Mutations in a nanobody designed against a phage head-tail connector protein

The target is the phage gp6-like head-tail connector protein from Lactobacillaceae.

Target sequence: MTDAEILTTLKNSLKVPSDITDDDVLLNGYLNSAKAYILNACDSDTDTASLVNDSRFQIAQIEIATLMYENRGSDKTAKGFPYTLQVLINQLRFK

Starting nanobody, numbered sequentially rather than by an antibody scheme: QVQLQESGGGLVQPGGSLRLSCAASGLVFFTIGASWYRQAPGKERELVATTASKGFPPQYADSVKGRFTISRDNAKNTVSLQMNSLKPEDTAVYYCNLWAFEKGMFGDYWGQGTQVTVSS

This is the structural model for those sequences.
Amino acid sequence: MTDAEILTTLKNSLKVPSDITDDDVLLNGYLNSAKAYILNACDSDTDTASLVNDSRFQIAQIEIATLMYENRGSDKTAKGFPYTLQVLINQLRFK
Amino acid sequence: QVQLQESGGGLVQPGGSLRLSCAASGLVFFTIGASWYRQAPGKERELVATTASKGFPPQYADSVKGRFTISRDNAKNTVSLQMNSLKPEDTAVYYCNLWAFEKGMFGDYWGQGTQVTVSS
Repeated sequence: MTDAEILTTLKNSLKVPSDITDDDVLLNGYLNSAKAYILNACDSDTDTASLVNDSRFQIAQIEIATLMYENRGSDKTAKGFPYTLQVLINQLRFK
Repeated sequence: QVQLQESGGGLVQPGGSLRLSCAASGLVFFTIGASWYRQAPGKERELVATTASKGFPPQYADSVKGRFTISRDNAKNTVSLQMNSLKPEDTAVYYCNLWAFEKGMFGDYWGQGTQVTVSS
């Protein structure tokens, strides 16, 4: 998926119409933070372009951004990642 | 115990500049994204700028593009907002927001805010 397709998929998962752009700055910020987190969690010599274009990476990125959006404004309470997300990140670390 | 402290707010004339800083403690800074929000009296809090831990391009609200610059200093555990060409419409309380991922946990953290007043 392209970056534009990833943003559209995120908006669909949040039930935000694609032509409503009020939160696009925030959503792109979440997508970039999710990407940075997954790249750091992988801590590998794998080519970054190969990793960010992997479908599992993009799914994990969208799931993390969804969690960030759904939990925005929560003070100080950390939330656990779903088990399925932990599995995706582990597959990327050892691929 | 994540603690955020904003600083650098104050009173400035239109056309002036300020630099806000947000210092984080109790958090491993390299795994976080960061944002600045602002809230004027009687208005909803709005996003101003956001950036990520790995230097992906920052994102800005249209109202501040070309005037504000968000930056990070991981060595000092700080996030900054350089605000140039200030306008009365920029008057608000500015809040630092950090989101962090540690050991499979997500946290969304907020500072207490710093007042920016552009004189009218």

All structures and binding effects described here are computed, and none has been measured.

Would the p.Ile32Leu variant be preferred over the reference (the best design so far, here the starting nanobody) for engaging the target?

Prediction: No, the reference binds far better. Ile32, in CDR1, has no consistent contact with the target, yet with leucine the nanobody finds no reliable pose. The contacts do not explain this, though isoleucine's branch near the backbone may help shape the loop.

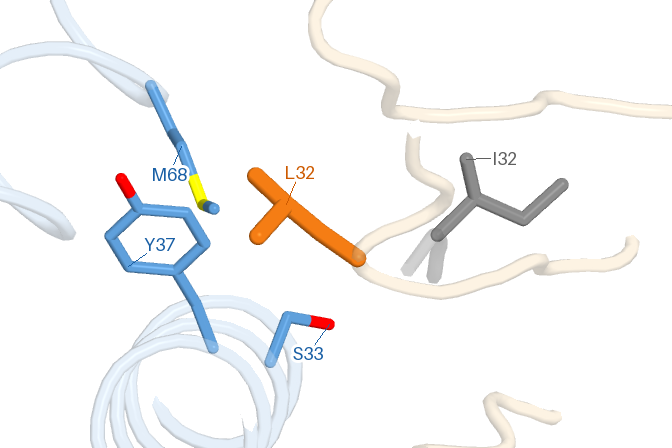
p.Ile32Leu near target Ser33, Tyr37 and Met68, with the old side chain gray, the new one orange and target residues blue. Here and below, any dashes link polar atoms that lie close in one sampled model; a bond that most other predictions lack is treated as absent in the text.

In which direction does p.Phe30Tyr push binding?

Prediction: Nowhere; it stays about level. In CDR1, Phe30 only grazes target Asn40, whereas tyrosine packs against it, and framework Trp110 gains contact with target Gly73. These additions bring no clear benefit, so Phe30 stays.

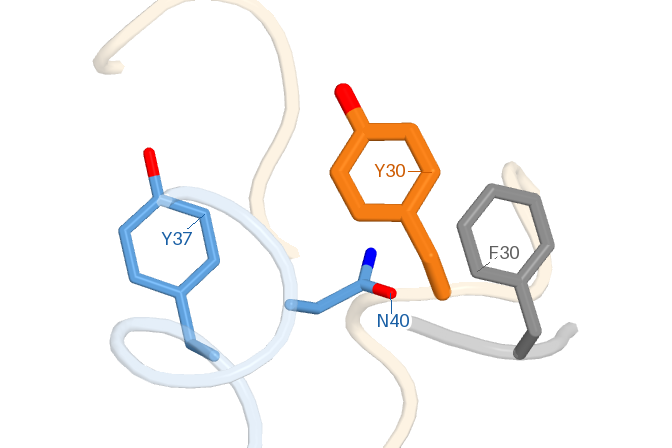
p.Phe30Tyr beside target Tyr37 and Asn40.

With the p.Phe101Trp variant, does the nanobody become less sticky toward the target?

Prediction: Yes, less sticky. Phe101, in CDR3, nestles against a hydrophobic patch of target Tyr37, Ile64, Met68 and Phe81. With tryptophan, the binding position becomes uncertain, perhaps because the double ring is too bulky for the patch.

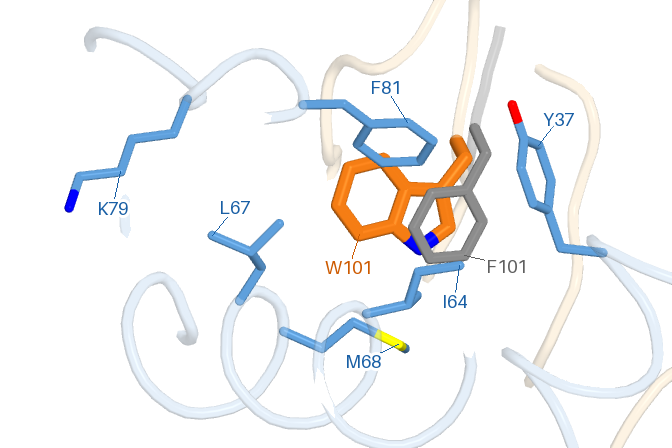
p.Phe101Trp among target Tyr37, Ile64, Met68 and Phe81.

Does the p.Phe56Arg variant hold on to the target more tightly?

Prediction: Seemingly not; its grip loosens greatly. Phe56, in CDR2, lies along a target helix at Asn32, Lys35 and Ala36, and the arginine variant has no dependable pose. A positive charge probably sits poorly beside that lysine, in a place suited to nonpolar packing.

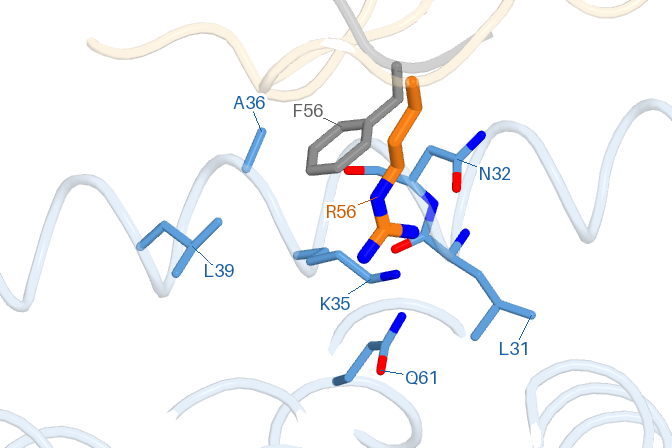
p.Phe56Arg laid onto the earlier design's pose, near target Asn32, Lys35 and Ala36.

Is the variant with p.Phe56Ile and p.Phe106Leu better, worse, or the same as the reference for binding the target?

Prediction: Better. Ile56 keeps the contacts with target Asn32, Lys35 and Ala36. In CDR3, Phe106 rests on target Met68 and Asn71, while Leu106 rests on Leu67 and Met68 and forms a backbone-to-backbone hydrogen bond with target Lys79. Elsewhere, nanobody Ile32 reaches target Met68, and nanobody Lys54 touches target Leu39 and hydrogen-bonds to the backbone of target Ser44. Nanobody Trp99 loses target Ser33.

The smaller side chains may let the loops settle closer, but neither mutation can be credited alone. Both are carried into the new reference.

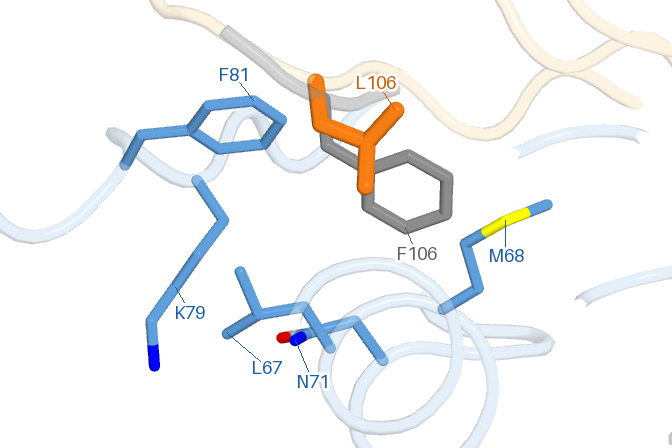
p.Phe106Leu beside target Leu67, Met68, Asn71 and Lys79.

On this background, does the p.Phe30Tyr variant retain, exceed, or fall short of the reference's binding?

Prediction: It roughly retains it. Phe30 now leans on target Tyr37 and Asn40. Tyrosine holds no steady contact, while nanobody Leu106 picks up target Phe81. The loss and gain may offset each other, and the reference is unchanged.

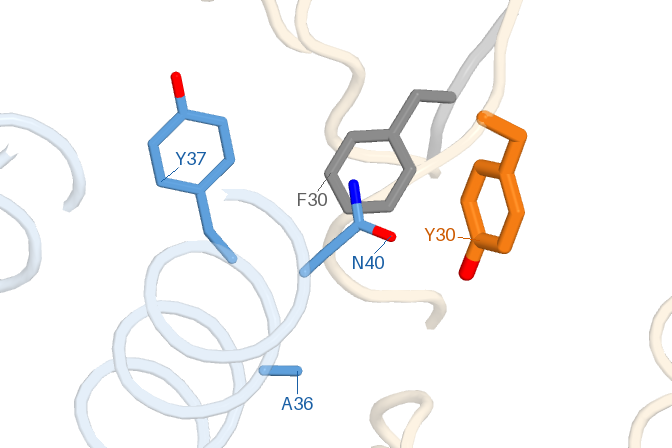
p.Phe30Tyr near target Ala36, Tyr37 and Asn40.

Would the p.Gly33Glu variant be preferred over the reference for engaging the target?

Prediction: No, the reference binds much better. Gly33 of CDR1 just brushes target Ser33, and with glutamate no convincing complex forms. Glycine has no side chain, so a long, charged one probably lacks room this close to the target helix.

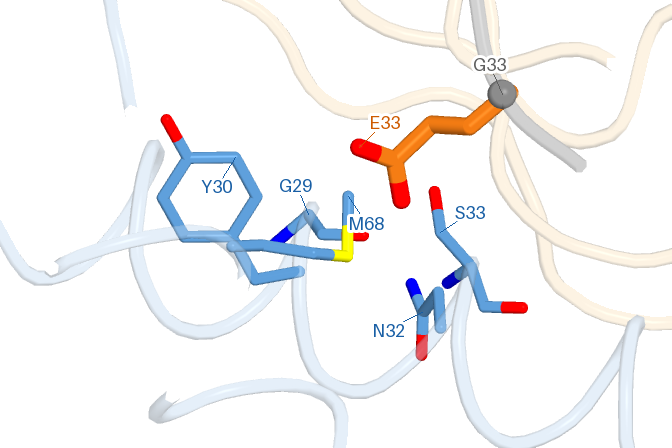
p.Gly33Glu laid onto the earlier design's pose, near target Gly29, Tyr30 and Ser33.

In which direction does p.Trp99Val push binding?

Prediction: Sharply downward. Trp99, in CDR3, spans target Tyr30, Met68 and Arg72. The valine variant has no reliable placement, likely because so short a side chain cannot replace the broad surface of the indole ring.

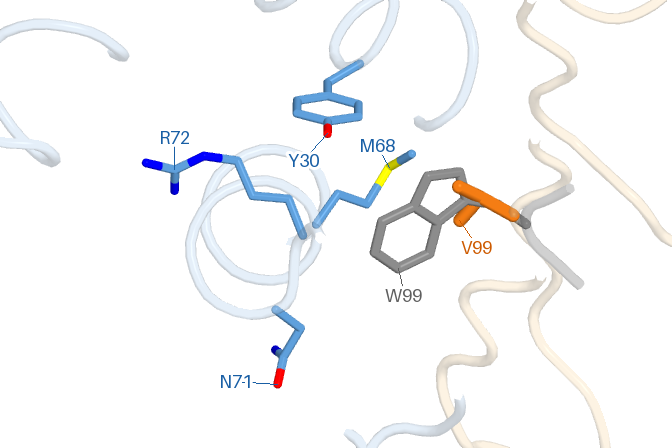
p.Trp99Val beside target Tyr30, Met68 and Arg72.

With p.Pro57Asn and p.Phe101Pro together, does the nanobody become less sticky toward the target?

Prediction: Yes, less sticky. At CDR2 position 57, proline and asparagine alike only skim target Asn32. Phe101 touches target Tyr37 and Phe81, but Pro101 keeps just Tyr37, although nanobody Leu106 now meets Phe81. Losing the aromatic ring is a plausible cause, but either mutation could also alter its loop's shape.

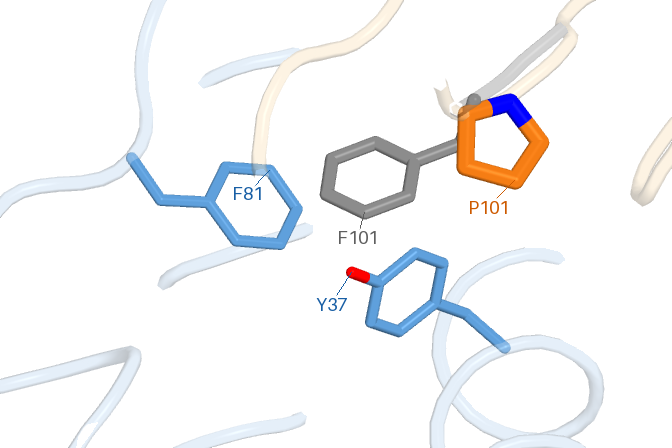
p.Phe101Pro beside target Tyr37 and Phe81.

Does the variant with p.Phe30Asp and p.Ile32Arg hold on to the target more tightly?

Prediction: Seemingly not; its grip is far looser. In the reference, Phe30 covers target Tyr37 and Asn40, and Ile32 covers target Ser33, Tyr37 and Met68. The variant has no well-defined pose. Burying charges against this largely uncharged surface is probably costly, though the share of each mutation is unknown.

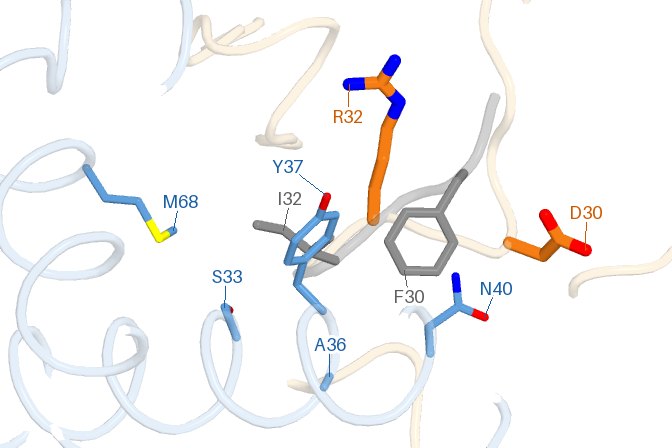
p.Phe30Asp and p.Ile32Arg laid onto the earlier design's pose, near target Ser33, Tyr37, Asn40 and Met68.

Is the variant with p.Ile32Val and p.Gly107Met better, worse, or the same as the reference for binding the target?

Prediction: About the same. Val32 keeps target Tyr37 but gives up Ser33 and Met68. In CDR3, Gly107 hardly reaches target Thr77, whereas methionine lies against target Lys76 and Ala78. One change may compensate for the other, and valine shares isoleucine's branch near the backbone, which may help it fit. Neither mutation is kept.

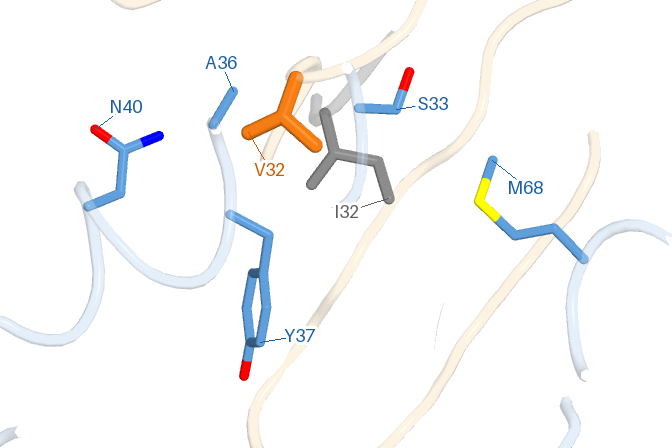
p.Ile32Val near target Ser33, Tyr37 and Met68.

Does the variant with p.Thr50Val and p.Ile56Leu retain, exceed, or fall short of the reference's binding?

Prediction: It falls short. In CDR2, Thr50 grazes target Val25 and Gly29, while valine packs against Gly29. Leu56 meets the same target residues as Ile56: Asn32, Lys35 and Ala36. The backbone of nanobody Pro57 gains a hydrogen bond to target Asn32, and nanobody Trp110 touches target Gly73. However, nanobody Lys54 loses its hydrogen bond to target Ser44 and its salt bridge with target Asp45. Those losses may outweigh the gains, and either mutation could be responsible.

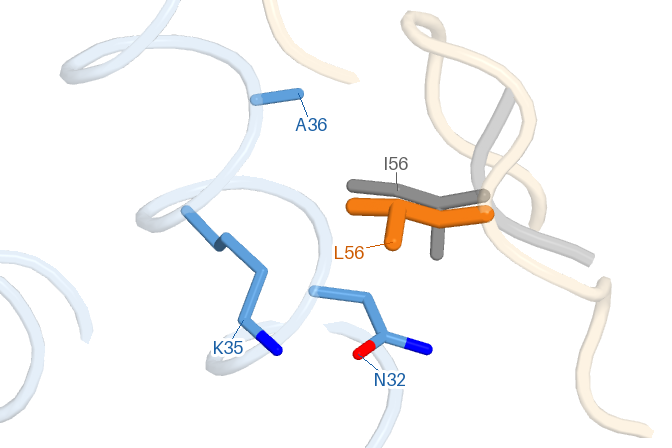
p.Ile56Leu beside target Asn32, Lys35 and Ala36.

Would the variant with p.Pro57Phe and p.Leu106Pro be preferred over the reference for engaging the target?

Prediction: No, the reference binds far better. Pro57 has only a glancing contact with target Asn32, whereas Leu106 sits on target Leu67 and Met68 and pairs its backbone with target Lys79. The variant settles into no trustworthy pose. Proline lacks a backbone NH and could break that pairing, although the bulky Phe57 may also contribute.

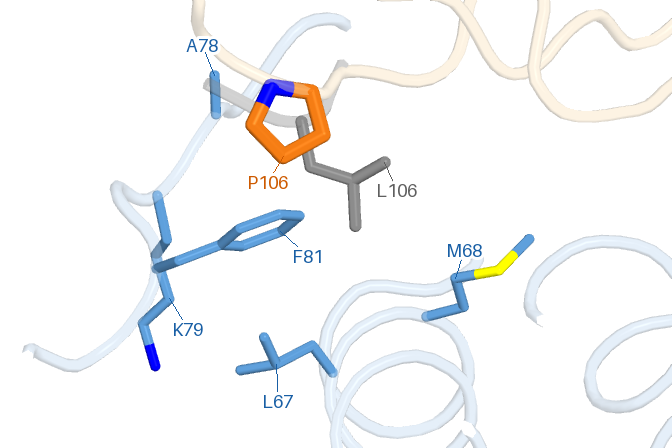
p.Leu106Pro near target Leu67, Met68 and Lys79.

In which direction does p.Asp108Asn push binding?

Prediction: Upward. Asp108, in CDR3, hydrogen-bonds to the backbone of target Gly73, and its own backbone pairs with target Lys76. Asn108 instead bonds to the backbone of target Asn71, Arg72 and Ser74, and extends the pairing to target Thr77. Nanobody Trp110 adds hydrogen bonds with target Ser74 and Asp75, and nanobody Leu106 contacts target Phe81.

Unlike aspartate, asparagine can donate hydrogen bonds from its side chain, which probably suits the backbone carbonyls of this target loop. This variant becomes the reference.

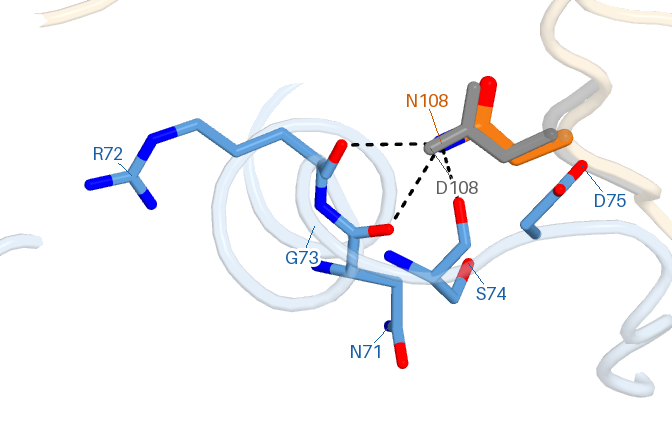
p.Asp108Asn beside the target segment from Asn71 to Asp75.

With the p.Ile56Val variant, does the nanobody become less sticky toward the target?

Prediction: Yes, much less sticky. Ile56 reaches target Asn32, Lys35 and Ala36, while valine, one carbon smaller, reaches only Asn32. Nanobody Lys54 also loses its packing against target Asn40, its hydrogen bond to Ser44 and its salt bridge with Asp45. Filling this site seems to help hold the neighboring part of CDR2 in place.

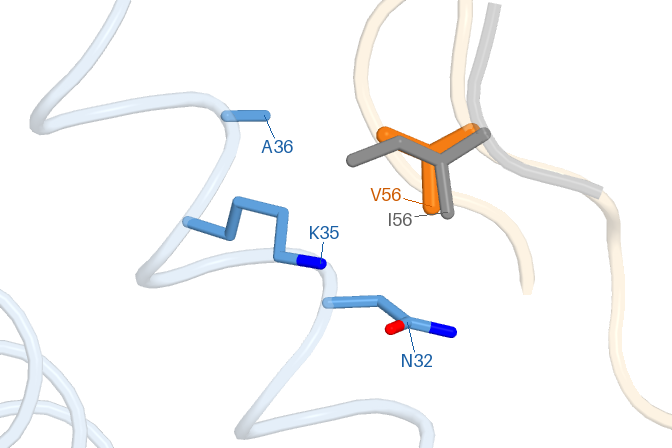
p.Ile56Val beside target Asn32, Lys35 and Ala36.

With Asn108 in place, does the p.Phe30Tyr variant hold on to the target more tightly?

Prediction: Seemingly not; its grip stays similar. Phe30 contacts target Ala36, Tyr37 and Asn40. Tyrosine keeps the last two and hydrogen-bonds to the Ala36 backbone, a bond that may only repay the cost of drawing its hydroxyl out of water. Phe30 remains.

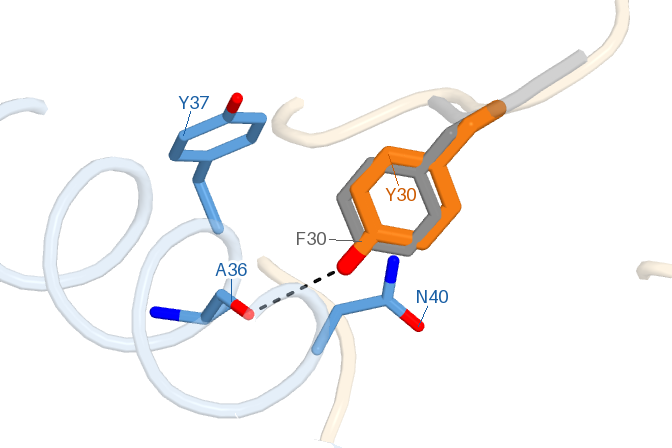
p.Phe30Tyr beside target Ala36, Tyr37 and Asn40.

The best design overall carries p.Phe56Ile, p.Phe106Leu and p.Asp108Asn. It is predicted to bind far better than the starting nanobody, and its interface is modelled with confidence.

Final sequence: QVQLQESGGGLVQPGGSLRLSCAASGLVFFTIGASWYRQAPGKERELVATTASKGIPPQYADSVKGRFTISRDNAKNTVSLQMNSLKPEDTAVYYCNLWAFEKGMLGNYWGQGTQVTVSS

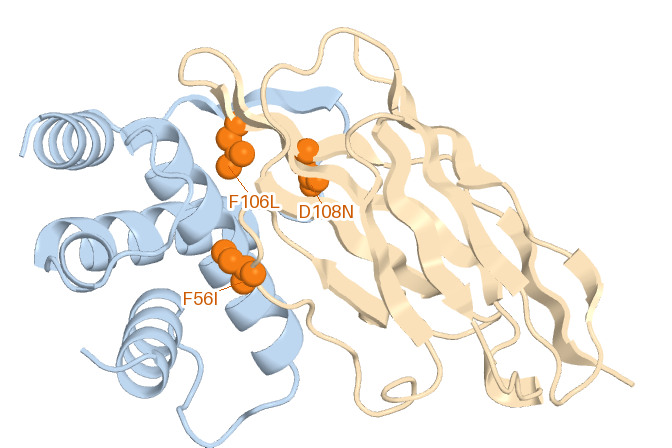
The final complex, with the target pale blue, the nanobody pale orange and the side chains that differ from the start as orange spheres.

What does this target want from a binder? The predictions favor hydrophobic side chains over target Tyr30, Tyr37, Met68 and Phe81, supplied by nanobody Trp99, Phe101, Ile32 and Leu106. Along the target helix from Asn32 to Asn40, they favor isoleucine at nanobody position 56, with Lys54 placed to reach target Ser44 and Asp45. Phenylalanine and tyrosine serve about equally at nanobody position 30, and glycine fits at 33. For the target stretch from Asn71 to Lys79, they favor hydrogen bonds to the backbone, made by the neutral amide of nanobody Asn108, by Trp110 and by the CDR3 main chain.

In the nanobody, the predictions argue against shrinking Trp99 or Ile56 to valine, enlarging Phe101 to tryptophan, putting leucine at 32, and placing glutamate at 33 or arginine at 56. Charges at 30 and 32, proline at 101 or 106, and leucine at 56 also look unfavorable, though each appears only alongside another mutation. Extra contacts do not guarantee better predicted binding, so a mutation is best judged by what its neighbors gain and lose as well.